The binder covers a mixed surface on its target, a UspA domain-containing protein from Archaea: a greasy, partly basic loop, one face of a helix, and a polar rim. Structures and outcomes alike are computed from modelled interfaces, not measured by experiment.

Target sequence: MWKNILVAFDGSDHAMWALDRAIEIGKKDQSKITVFYALKHNFKRVTPTIFPFFSQDEDPFSLDPATEARVYQSQKNMAARILKEAGKKLEESGLEYDLELIENVGPVDAAMELVKLREIDLLIVGARGVHGPIERLVLGSVTSGIVNKVCEANILIIRTACSA

Starting binder, a 90-residue minibinder: MTKEELAEIILRKLRDLDGRYTVEVTGFSDIVREKILGDTIESAFADLRIRDPESGEEVFDRVEIIYFPEDDIVFIFFNQDDGVYYIEAQ

Folding the sequences together gives this model.
């Protein structure tokens, strides 16, 4: 029986499939569902360890304050739109739910904090796909971080759309 | 700007920086247009598949795209656990 379910949600198709599965499970157990989006406002220059396309010496610039303010406000607006989409589905489900916009904390750290604060027993996340001659789970950077670092909750990875 | 035009800008920029990796746009959100602090901007998410042809390893990531039509500048944001990384494209 899953009492408190957490969903990491970025509005992608995989995240929507994870939410659909959370609702399916939650209806059986009368679970409370928390959906979160994490928005970090710490802009950094590109480093080659993330993408080999970028030189470490080529971007000493930070965004000017006016551009940074516009970017962050746009990012907050988009996060709110994403969470509102999740809220529409959750409202239709009849389940108890919370929507959390987490600022100034990365998505993996936000998940770790919420698992403790909300006594989460099941964390549901999406995967991106399976590729190659041997099927292999391929995780995005956030999902991989969650799997590797989040403890004290079971993790369910949704690889395909939920079907009847 | 259309999803196809934004995708081409992203792919061209990433390929121009380093042609060793293959990059594909596998998904695209709706483009949201709004006025923020006096400027019209357009924002969306794109899902990227980045493959190293030598190792066969793949990375899937979701990037945020913010377009400033008046300046004709596209920002591409990579949300990592240690910060938000960005590049500019035109």
């Amino acid at each position: 029986m899953w009492k408190n379910i957490l969903v990491a949600f970025d509005g992608s198709d995989h995240a929507m499939w994870a939410l659909d599965r959370a609702i399916e499970i939650g209806k059986k157990d009368q679970s409370k569902i928390t959906v979160f989006y994490a928005l970090k406002h710490n802009f950094k220059r590109v480093t080659p360890t993330i993408f080999p396309f970028f030189s470490q010496d080529e971007d000493p610039f930070s965004l000017d304050p006016a551009t940074e303010a516009r970017v962050y406000q746009s990012q907050k607006n988009m996060a709110a739109r994403i969470l509102k989409e999740a809220g529409k589905k959750l409202e239709e489900s009849g389940l108890e739910y919370d929507l959390e916009l987490i600022e100034n904390v990365g998505p993996v750290d936000a998940a770790m904090e919420l698992v403790k604060l909300r006594e989460i027993d099941l964390l549901i996340v999406g995967a991106r796909g399976v590729h190659g001659p041997i099927e292999r789970l391929v995780l995005g950077s956030v999902t991989s971080g969650i799997v590797n670092k989040v403890c004290e909750a079971n993790i369910l990875i949704i690889r395909t759309a939920c079907s009847a | 700007m259309t999803k196809e035009e934004l995708a081409e800008i992203i792919l061209r920029k990433l390929r121009d920086l380093d042609g060793r990796y293959t990059v594909e746009v596998t998904g695209f959100s709706d483009i949201v247009r709004e006025k923020i602090l006096g400027d019209t901007i357009e924002s969306a998410f794109a899902d990227l598949r980045i493959r190293d042809p030598e190792s066969g390893e793949e990375v899937f990531d979701r990037v945020e795209i913010i377009y400033f039509p008046e300046d004709d500048i596209v920002f591409i944001f990579f949300n990592q656990d240690d910060g938000v990384y960005y590049i500019e494209a035109q």

The target's loop from Lys40 to Gln56 offers Phe43, Val46, Phe51 and Phe54, with Lys40, Lys44 and Arg45 among them. Its helical face presents Arg70, Val71, Ser74, Asn77, Met78 and Arg81. Around the edge lie Asp10, Asp109, Arg128, Ser141 and Lys149. The starting binder meets the greasy parts mainly with strands 4 to 6, and the helix with strands 2 to 4. Each trial changes the current baseline, which is replaced only when a variant is predicted to be a better binder.

## Trial 1: Y21M + V32A

Is the Y21M + V32A variant predicted to bind the target more weakly than the baseline, or more strongly?

Result: More weakly, most likely, and by a large predicted margin; the baseline stays. Binder Tyr21, in a loop, has no steady target contact, while Met21 rests on target Pro52. Binder Val32, on strand 2, packs against target Met78 and Arg81; Ala32 only grazes Arg81. Alanine's smaller size may cost useful nonpolar contact, but the whole pose also shifts, so the cause is not isolated.

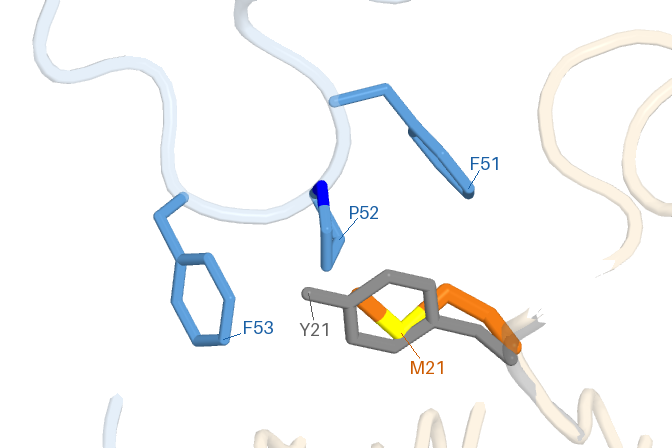
Close-up of Y21M near target Phe51, Pro52 and Phe53, with the old side chain gray, the new one orange, the target's residues blue, and the old binder laid onto the new pose. Each close-up shows one of several predicted models, with close polar atoms joined by dashes; only those that persist from model to model count as bonds in the text.

## Trial 2: F68E + I87D

Which direction does predicted binding move with F68E + I87D?

Result: Downward, and steeply; the baseline is kept. Binder Phe68, on strand 4, packs on target Arg70 and Val71. Binder Ile87, on strand 6, packs on target Val46. The variant's modelled placement is too uncertain for its new contacts to be read. A plausible reason is that both changes put a negative charge where a greasy side chain had met a valine.

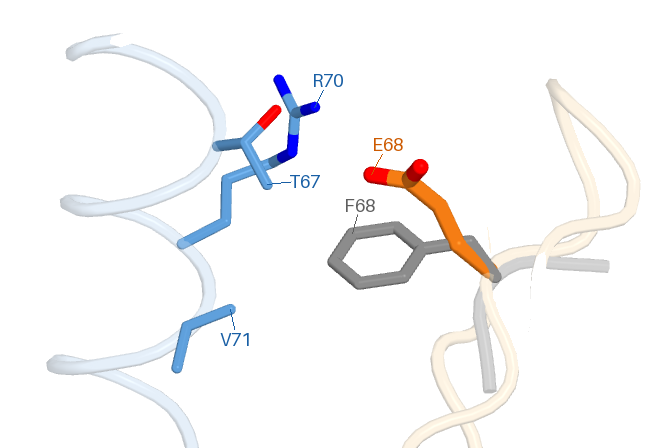
Close-up of F68E with target Thr67, Arg70 and Val71, the variant laid onto the earlier design's pose.

## Trial 3: E34I + V84P

If E34I + V84P were made, would predicted binding to the target suffer?

Result: Yes, binding is predicted to suffer badly, and the baseline stands. Binder Glu34, on strand 2, has a hydrogen bond to target Asn77 and a salt bridge with Arg81. Binder Val84, on strand 6, packs on target Lys40 and Phe43 while its backbone pairs with Asn42 and Lys44. Again the variant has no reliable modelled placement. Proline is generally a poor fit for backbone pairing between strands, which may contribute, as may the loss of charge at 34.

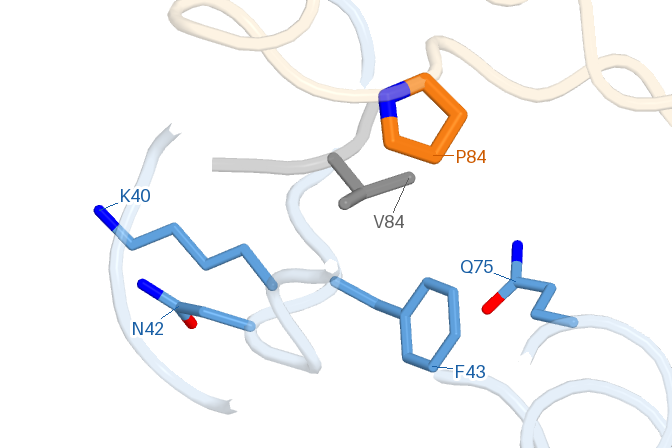
Close-up of V84P with target Lys40, Asn42, Phe43 and Gln75, the variant laid onto the earlier design's pose.

## Trial 4: I66A + F77H

Is the I66A + F77H variant predicted to bind more strongly than the baseline, or more weakly?

Result: More weakly, by the prediction, so neither change is carried forward. Binder Ile66, on strand 4, packs on target Val71; Ala66 makes only slight contact with Ser74. Binder Phe77, on strand 5, packs on target Phe43 and Val71, and His77 keeps only Val71. The likely cost is nonpolar contact, since alanine is smaller and histidine more polar.

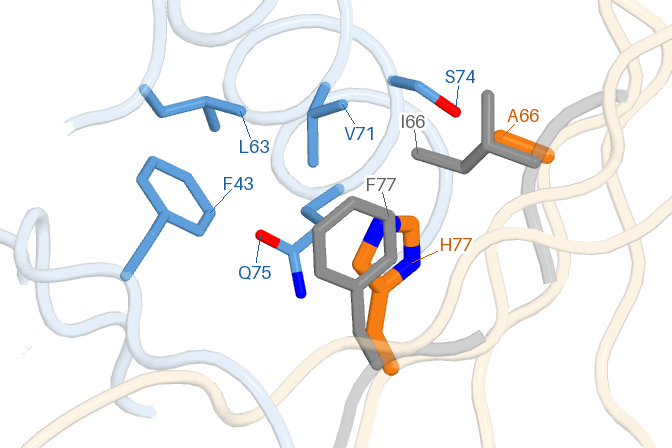
Close-up of F77H and I66A with target Phe43, Leu63, Val71, Ser74 and Gln75.

## Trial 5: L37Q + G83D

Which direction does predicted binding move with L37Q + G83D?

Result: Upward, clearly; this variant becomes the new baseline, with both changes carried forward. Binder Leu37, in a loop, packs on target Ala69 and Arg70; Gln37 keeps Arg70. Binder Gly83, on strand 6, has little contact with the target, whereas Asp83 forms salt bridges with target Lys40 and Lys44. That pairing of opposite charges is a plausible source of the gain, though the two changes are not tested apart.

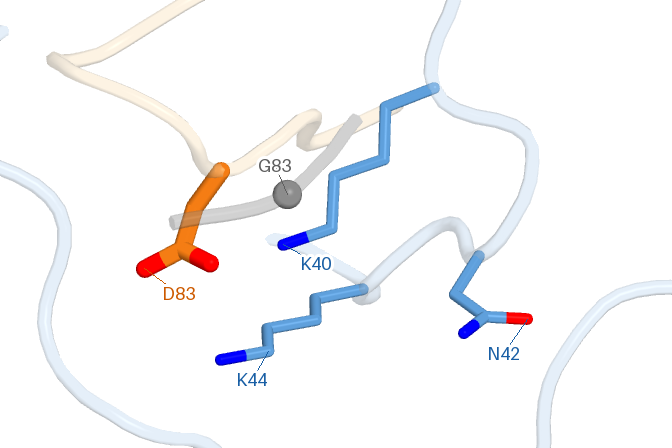
Close-up of G83D with target Lys40, Asn42 and Lys44.

## Trial 6: Y85R + Y86N

If Y85R + Y86N were made, would predicted binding to the target suffer?

Result: Yes, binding is expected to suffer, and the baseline stays. Both residues sit on binder strand 6. Tyr85 packs on target Lys44, Val46 and Phe54. Tyr86 packs on Phe43, Lys44, Arg45 and Leu63, and its backbone pairs with Lys44 and Val46. Neither Arg85 nor Asn86 holds a steady target contact, and the pose shifts. Losing two aromatic rings from a greasy area probably hurts.

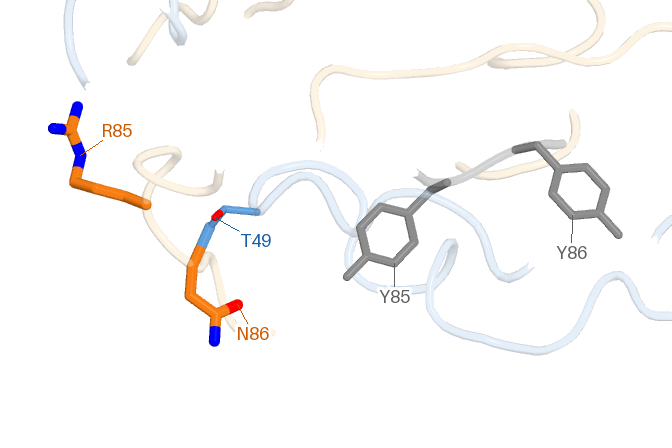
Close-up of Y86N and Y85R with target Thr49, the old binder laid onto the new pose.

## Trial 7: D18P + D83Q

Is the D18P + D83Q variant predicted to bind more weakly than the baseline, or more strongly?

Result: Probably neither; the prediction is roughly equal, and the baseline is unchanged. Binder Asp18, in a loop, has only slight contact with target Thr49 and Ile50; Pro18 packs on Thr49. Asp83 gives up its salt bridges with target Lys40 and Lys44, but Gln83 packs on Lys44 and its side chain hydrogen-bonds to the backbone of Asn42. These new contacts may offset the lost charge pairing.

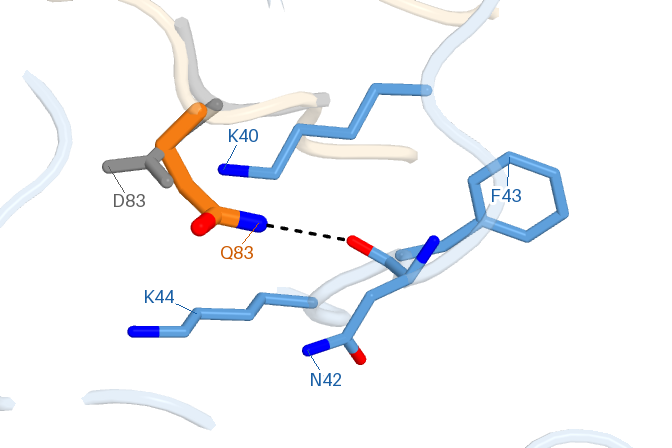
Close-up of D83Q with target Lys40, Asn42, Phe43 and Lys44.

## Trial 8: Y21N + V84A

Which direction does predicted binding move with Y21N + V84A?

Result: Nowhere much; it stays about flat, and the baseline remains. Binder Tyr21 now packs on target Phe51 and Pro52; Asn21 instead hydrogen-bonds to the backbone of Phe51. Ala84 loses Val84's packing on target Phe43 but keeps Lys40 and the backbone pairing with Lys44. That surviving pairing may help explain why the smaller side chain is tolerated.

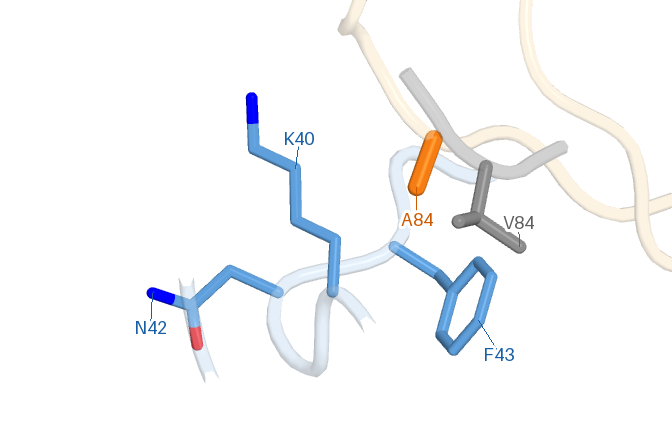
Close-up of V84A with target Lys40, Asn42 and Phe43.

## Trial 9: D39E + D82N

If D39E + D82N were made, would predicted binding to the target suffer?

Result: No, binding is predicted to improve, and plainly; both changes enter the new baseline. Binder Glu39, on strand 3, preserves Asp39's salt bridge with target Arg70. Binder Asp82, in a loop, hydrogen-bonds to the backbone of target Val108 and Asp109, but its charge lies close to that of Asp109. Asn82 keeps those bonds and adds one to Asp109 itself. Relief of like-charge repulsion is a plausible reason, though the changes come together.

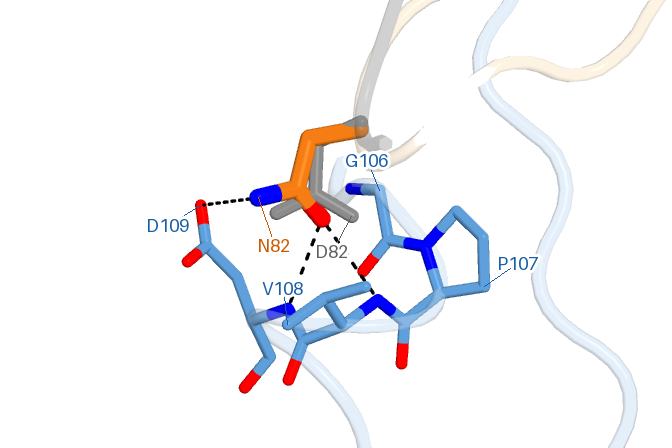
Close-up of D82N with target Gly106, Pro107, Val108 and Asp109.

## Trial 10: I41L + R62Y

Is the I41L + R62Y variant predicted to bind more strongly than the baseline, or more weakly?

Result: More weakly, most likely, so the baseline holds. Binder Ile41, on strand 3, has little contact with target Ser74; Leu41 packs on Arg70. Binder Arg62, on strand 4, forms a salt bridge with target Asp10, while Tyr62 merely packs on it. Tyrosine cannot replace arginine's positive charge, which probably matters beside an aspartate.

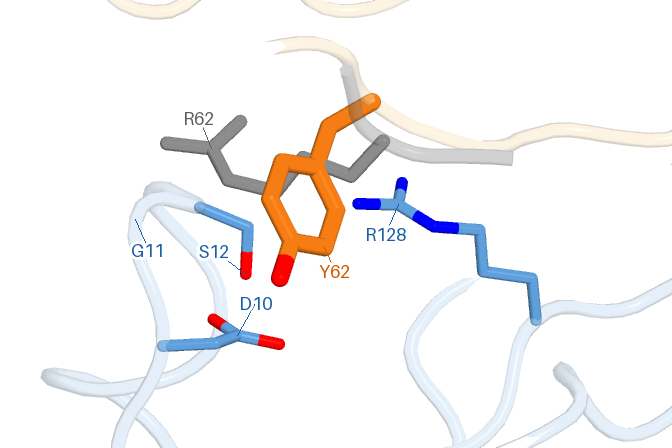
Close-up of R62Y with target Asp10, Gly11, Ser12 and Arg128.

## Trial 11: L6F + E34Q

Which direction does predicted binding move with L6F + E34Q?

Result: It hardly moves, and the baseline is retained. Binder residue 6, on helix 1, has no steady target contact as either leucine or phenylalanine. Gln34 loses Glu34's salt bridge with target Arg81, keeps a hydrogen bond to Asn77 and gains hydrogen bonds to Ser74. The added polar contacts may balance the lost charge pair.

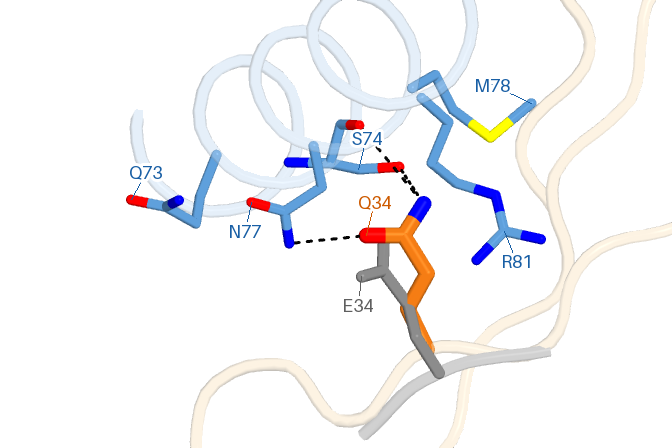
Close-up of E34Q with target Gln73, Ser74, Asn77, Met78 and Arg81.

## Trial 12: E34Q + F75Y

If E34Q + F75Y were made, would predicted binding to the target suffer?

Result: No, it is predicted to hold about steady; the baseline does not change. Gln34 again exchanges the Arg81 salt bridge for a hydrogen bond to target Ser74, keeping Asn77. Binder Phe75, on strand 5, packs on target Leu63, Thr67 and Val71; Tyr75 keeps the first two, perhaps because it retains an aromatic ring. Salt bridges from binder Asp47 and Arg62 also disappear, and the contacts do not show why this costs so little.

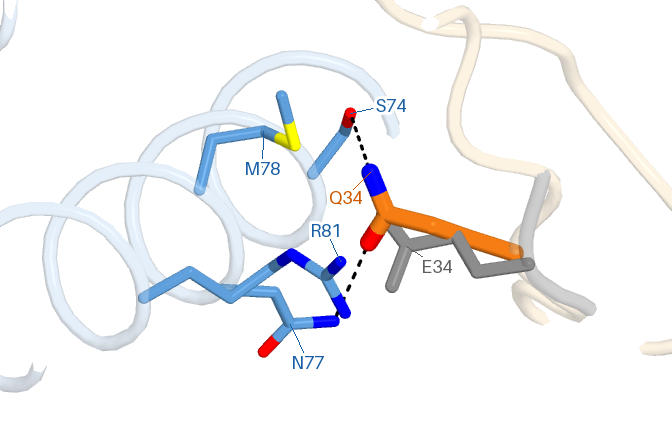
Close-up of E34Q, here made alongside F75Y, with target Ser74, Asn77, Met78 and Arg81.

## Trial 13: D71S + F78D

Is the D71S + F78D variant predicted to bind more weakly than the baseline, or more strongly?

Result: Much more weakly, according to the prediction; the baseline stays in place. Binder Asp71, in a loop, has a salt bridge with target Arg70 that Ser71 lacks. Binder Phe78, on strand 5, packs on target Val46, Phe51 and Phe54, while Asp78 only brushes Arg128. A charged side chain is a poor substitute for an aromatic one among greasy residues, a likely factor, although the pose shifts too.

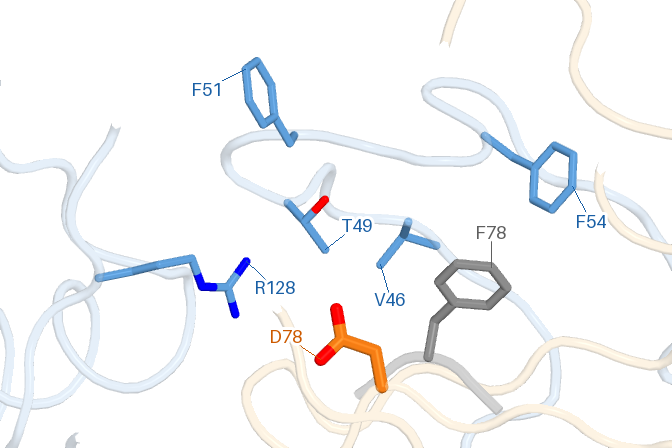
Close-up of F78D with target Val46, Thr49, Phe51, Phe54 and Arg128.

## Trial 14: F60L + Q80R

Which direction does predicted binding move with F60L + Q80R?

Result: Downward, so the baseline is kept. Binder Phe60, on strand 4, packs on target Arg128 and Val138; Leu60 packs on Ile134 instead. Binder Gln80, on strand 5, packs on target Phe54 and hydrogen-bonds to Ser141. Arg80 keeps Phe54 and gains a hydrogen bond to the backbone of Pro52, but loses Ser141. Salt bridges from binder Asp47, Glu58 and Arg62 also vanish, and that lost charge pairing may outweigh the gains.

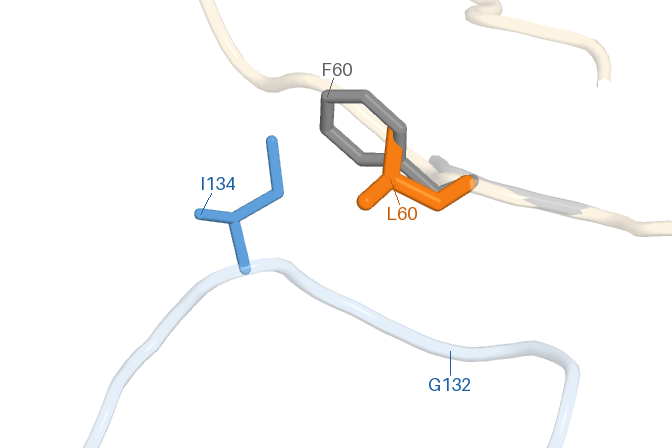
Close-up of F60L with target Gly132 and Ile134, the old binder laid onto the new pose.

## Trial 15: I50Q + Y86S

If I50Q + Y86S were made, would predicted binding to the target suffer?

Result: Yes, a plain loss is predicted, and the baseline stands. Binder Ile50, on strand 3, packs on target Phe51 and Pro52; Gln50 packs on target Ile50. Tyr86 contacts target Phe43, Lys44, Arg45 and Leu63, but Ser86 has only slight contact with Val46. Serine is probably too small and polar to fill the tyrosine's place.

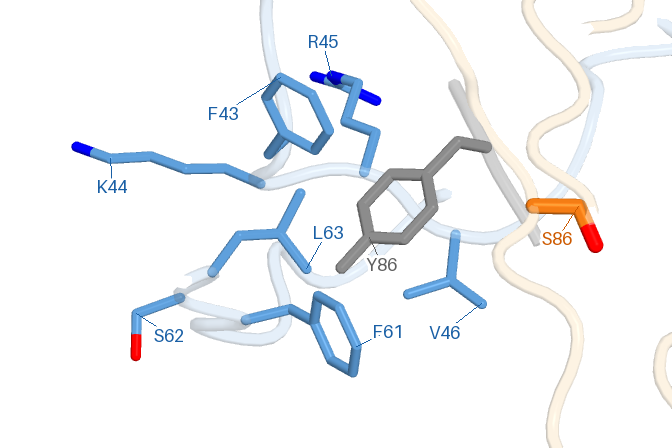
Close-up of Y86S with target Phe43, Lys44, Arg45, Val46, Phe61, Ser62 and Leu63.

## Trial 16: F77Y + D81G

Is the F77Y + D81G variant predicted to bind more strongly than the baseline, or more weakly?

Result: More weakly, most likely; neither change is adopted. Tyr77 keeps Phe77's packing on target Phe43 and Val71. Binder Asp81, in a loop, has a salt bridge with target Lys149 and a backbone hydrogen bond to Ser141; Gly81 keeps neither. Glycine has no charged side chain to pair with the lysine, a plausible reason for the loss.

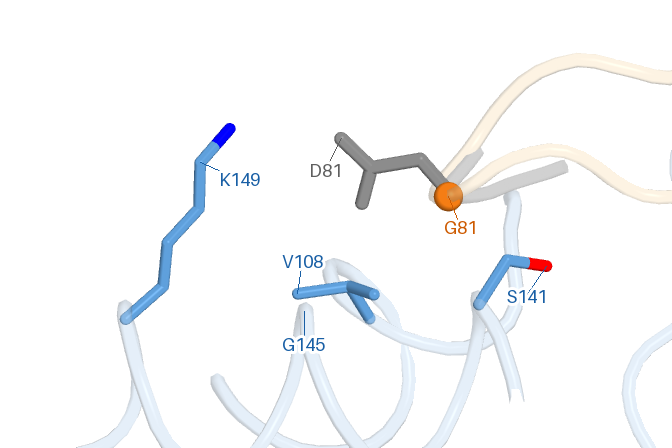
Close-up of D81G with target Val108, Ser141, Gly145 and Lys149.

## Trial 17: D47E + I87E

Which direction does predicted binding move with D47E + I87E?

Result: Downward, by a large margin, and the baseline remains. Binder Asp47, on strand 3, has a salt bridge with target Arg128; Glu47 has no steady contact, despite the same charge. Ile87 packs on target Val46, whereas Glu87 forms a salt bridge with Arg45. That new charge pair apparently does not make up for the contacts lost, though the pose shifts and the two effects cannot be separated.

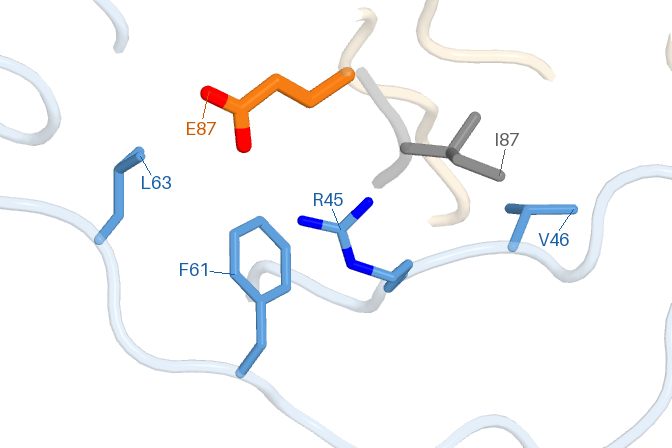
Close-up of I87E with target Arg45, Val46, Phe61 and Leu63.

## The best design and what the target wants

The best design is the baseline set in Trial 9, carrying L37Q + G83D + D39E + D82N. It is predicted to bind far better than the start.

Final binder sequence: MTKEELAEIILRKLRDLDGRYTVEVTGFSDIVREKIQGETIESAFADLRIRDPESGEEVFDRVEIIYFPEDDIVFIFFNQDNDVYYIEAQ

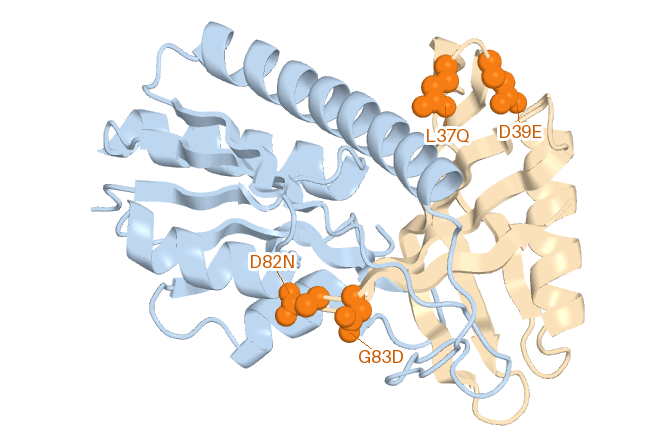
The whole final complex, with the target pale blue, the binder pale orange, and the side chains that differ from the start shown as orange spheres.

The predictions favor greasy, largely aromatic side chains against the target's loop and the neighboring Leu63 and Val71. Binder Phe68, Phe77, Phe78, Tyr85, Tyr86 and Ile87 serve this role. Polar or charged replacements there come with predicted losses, except that tyrosine at 77 keeps the packing and its trial's loss may lie elsewhere. At 75, tyrosine appears tolerated.

Around this core, charges should match. Acids at binder 39 and 71 suit target Arg70, Asp47 suits Arg128, Asp81 suits Lys149, and Arg62 suits Asp10. Asp83 suits Lys40 and Lys44, though glutamine may serve as well. At 34, glutamate or glutamine fits beside Asn77; isoleucine appears only in a failing pair. Near target Asp109, the neutral, polar Asn82 looks preferable to an acid.

Best avoided, on these predictions, are acids placed against Val46, Val71 or Phe54, small side chains at 86, and proline at 84, where alanine seems acceptable. Because every trial combines two changes, these remain leanings rather than settled rules for single positions.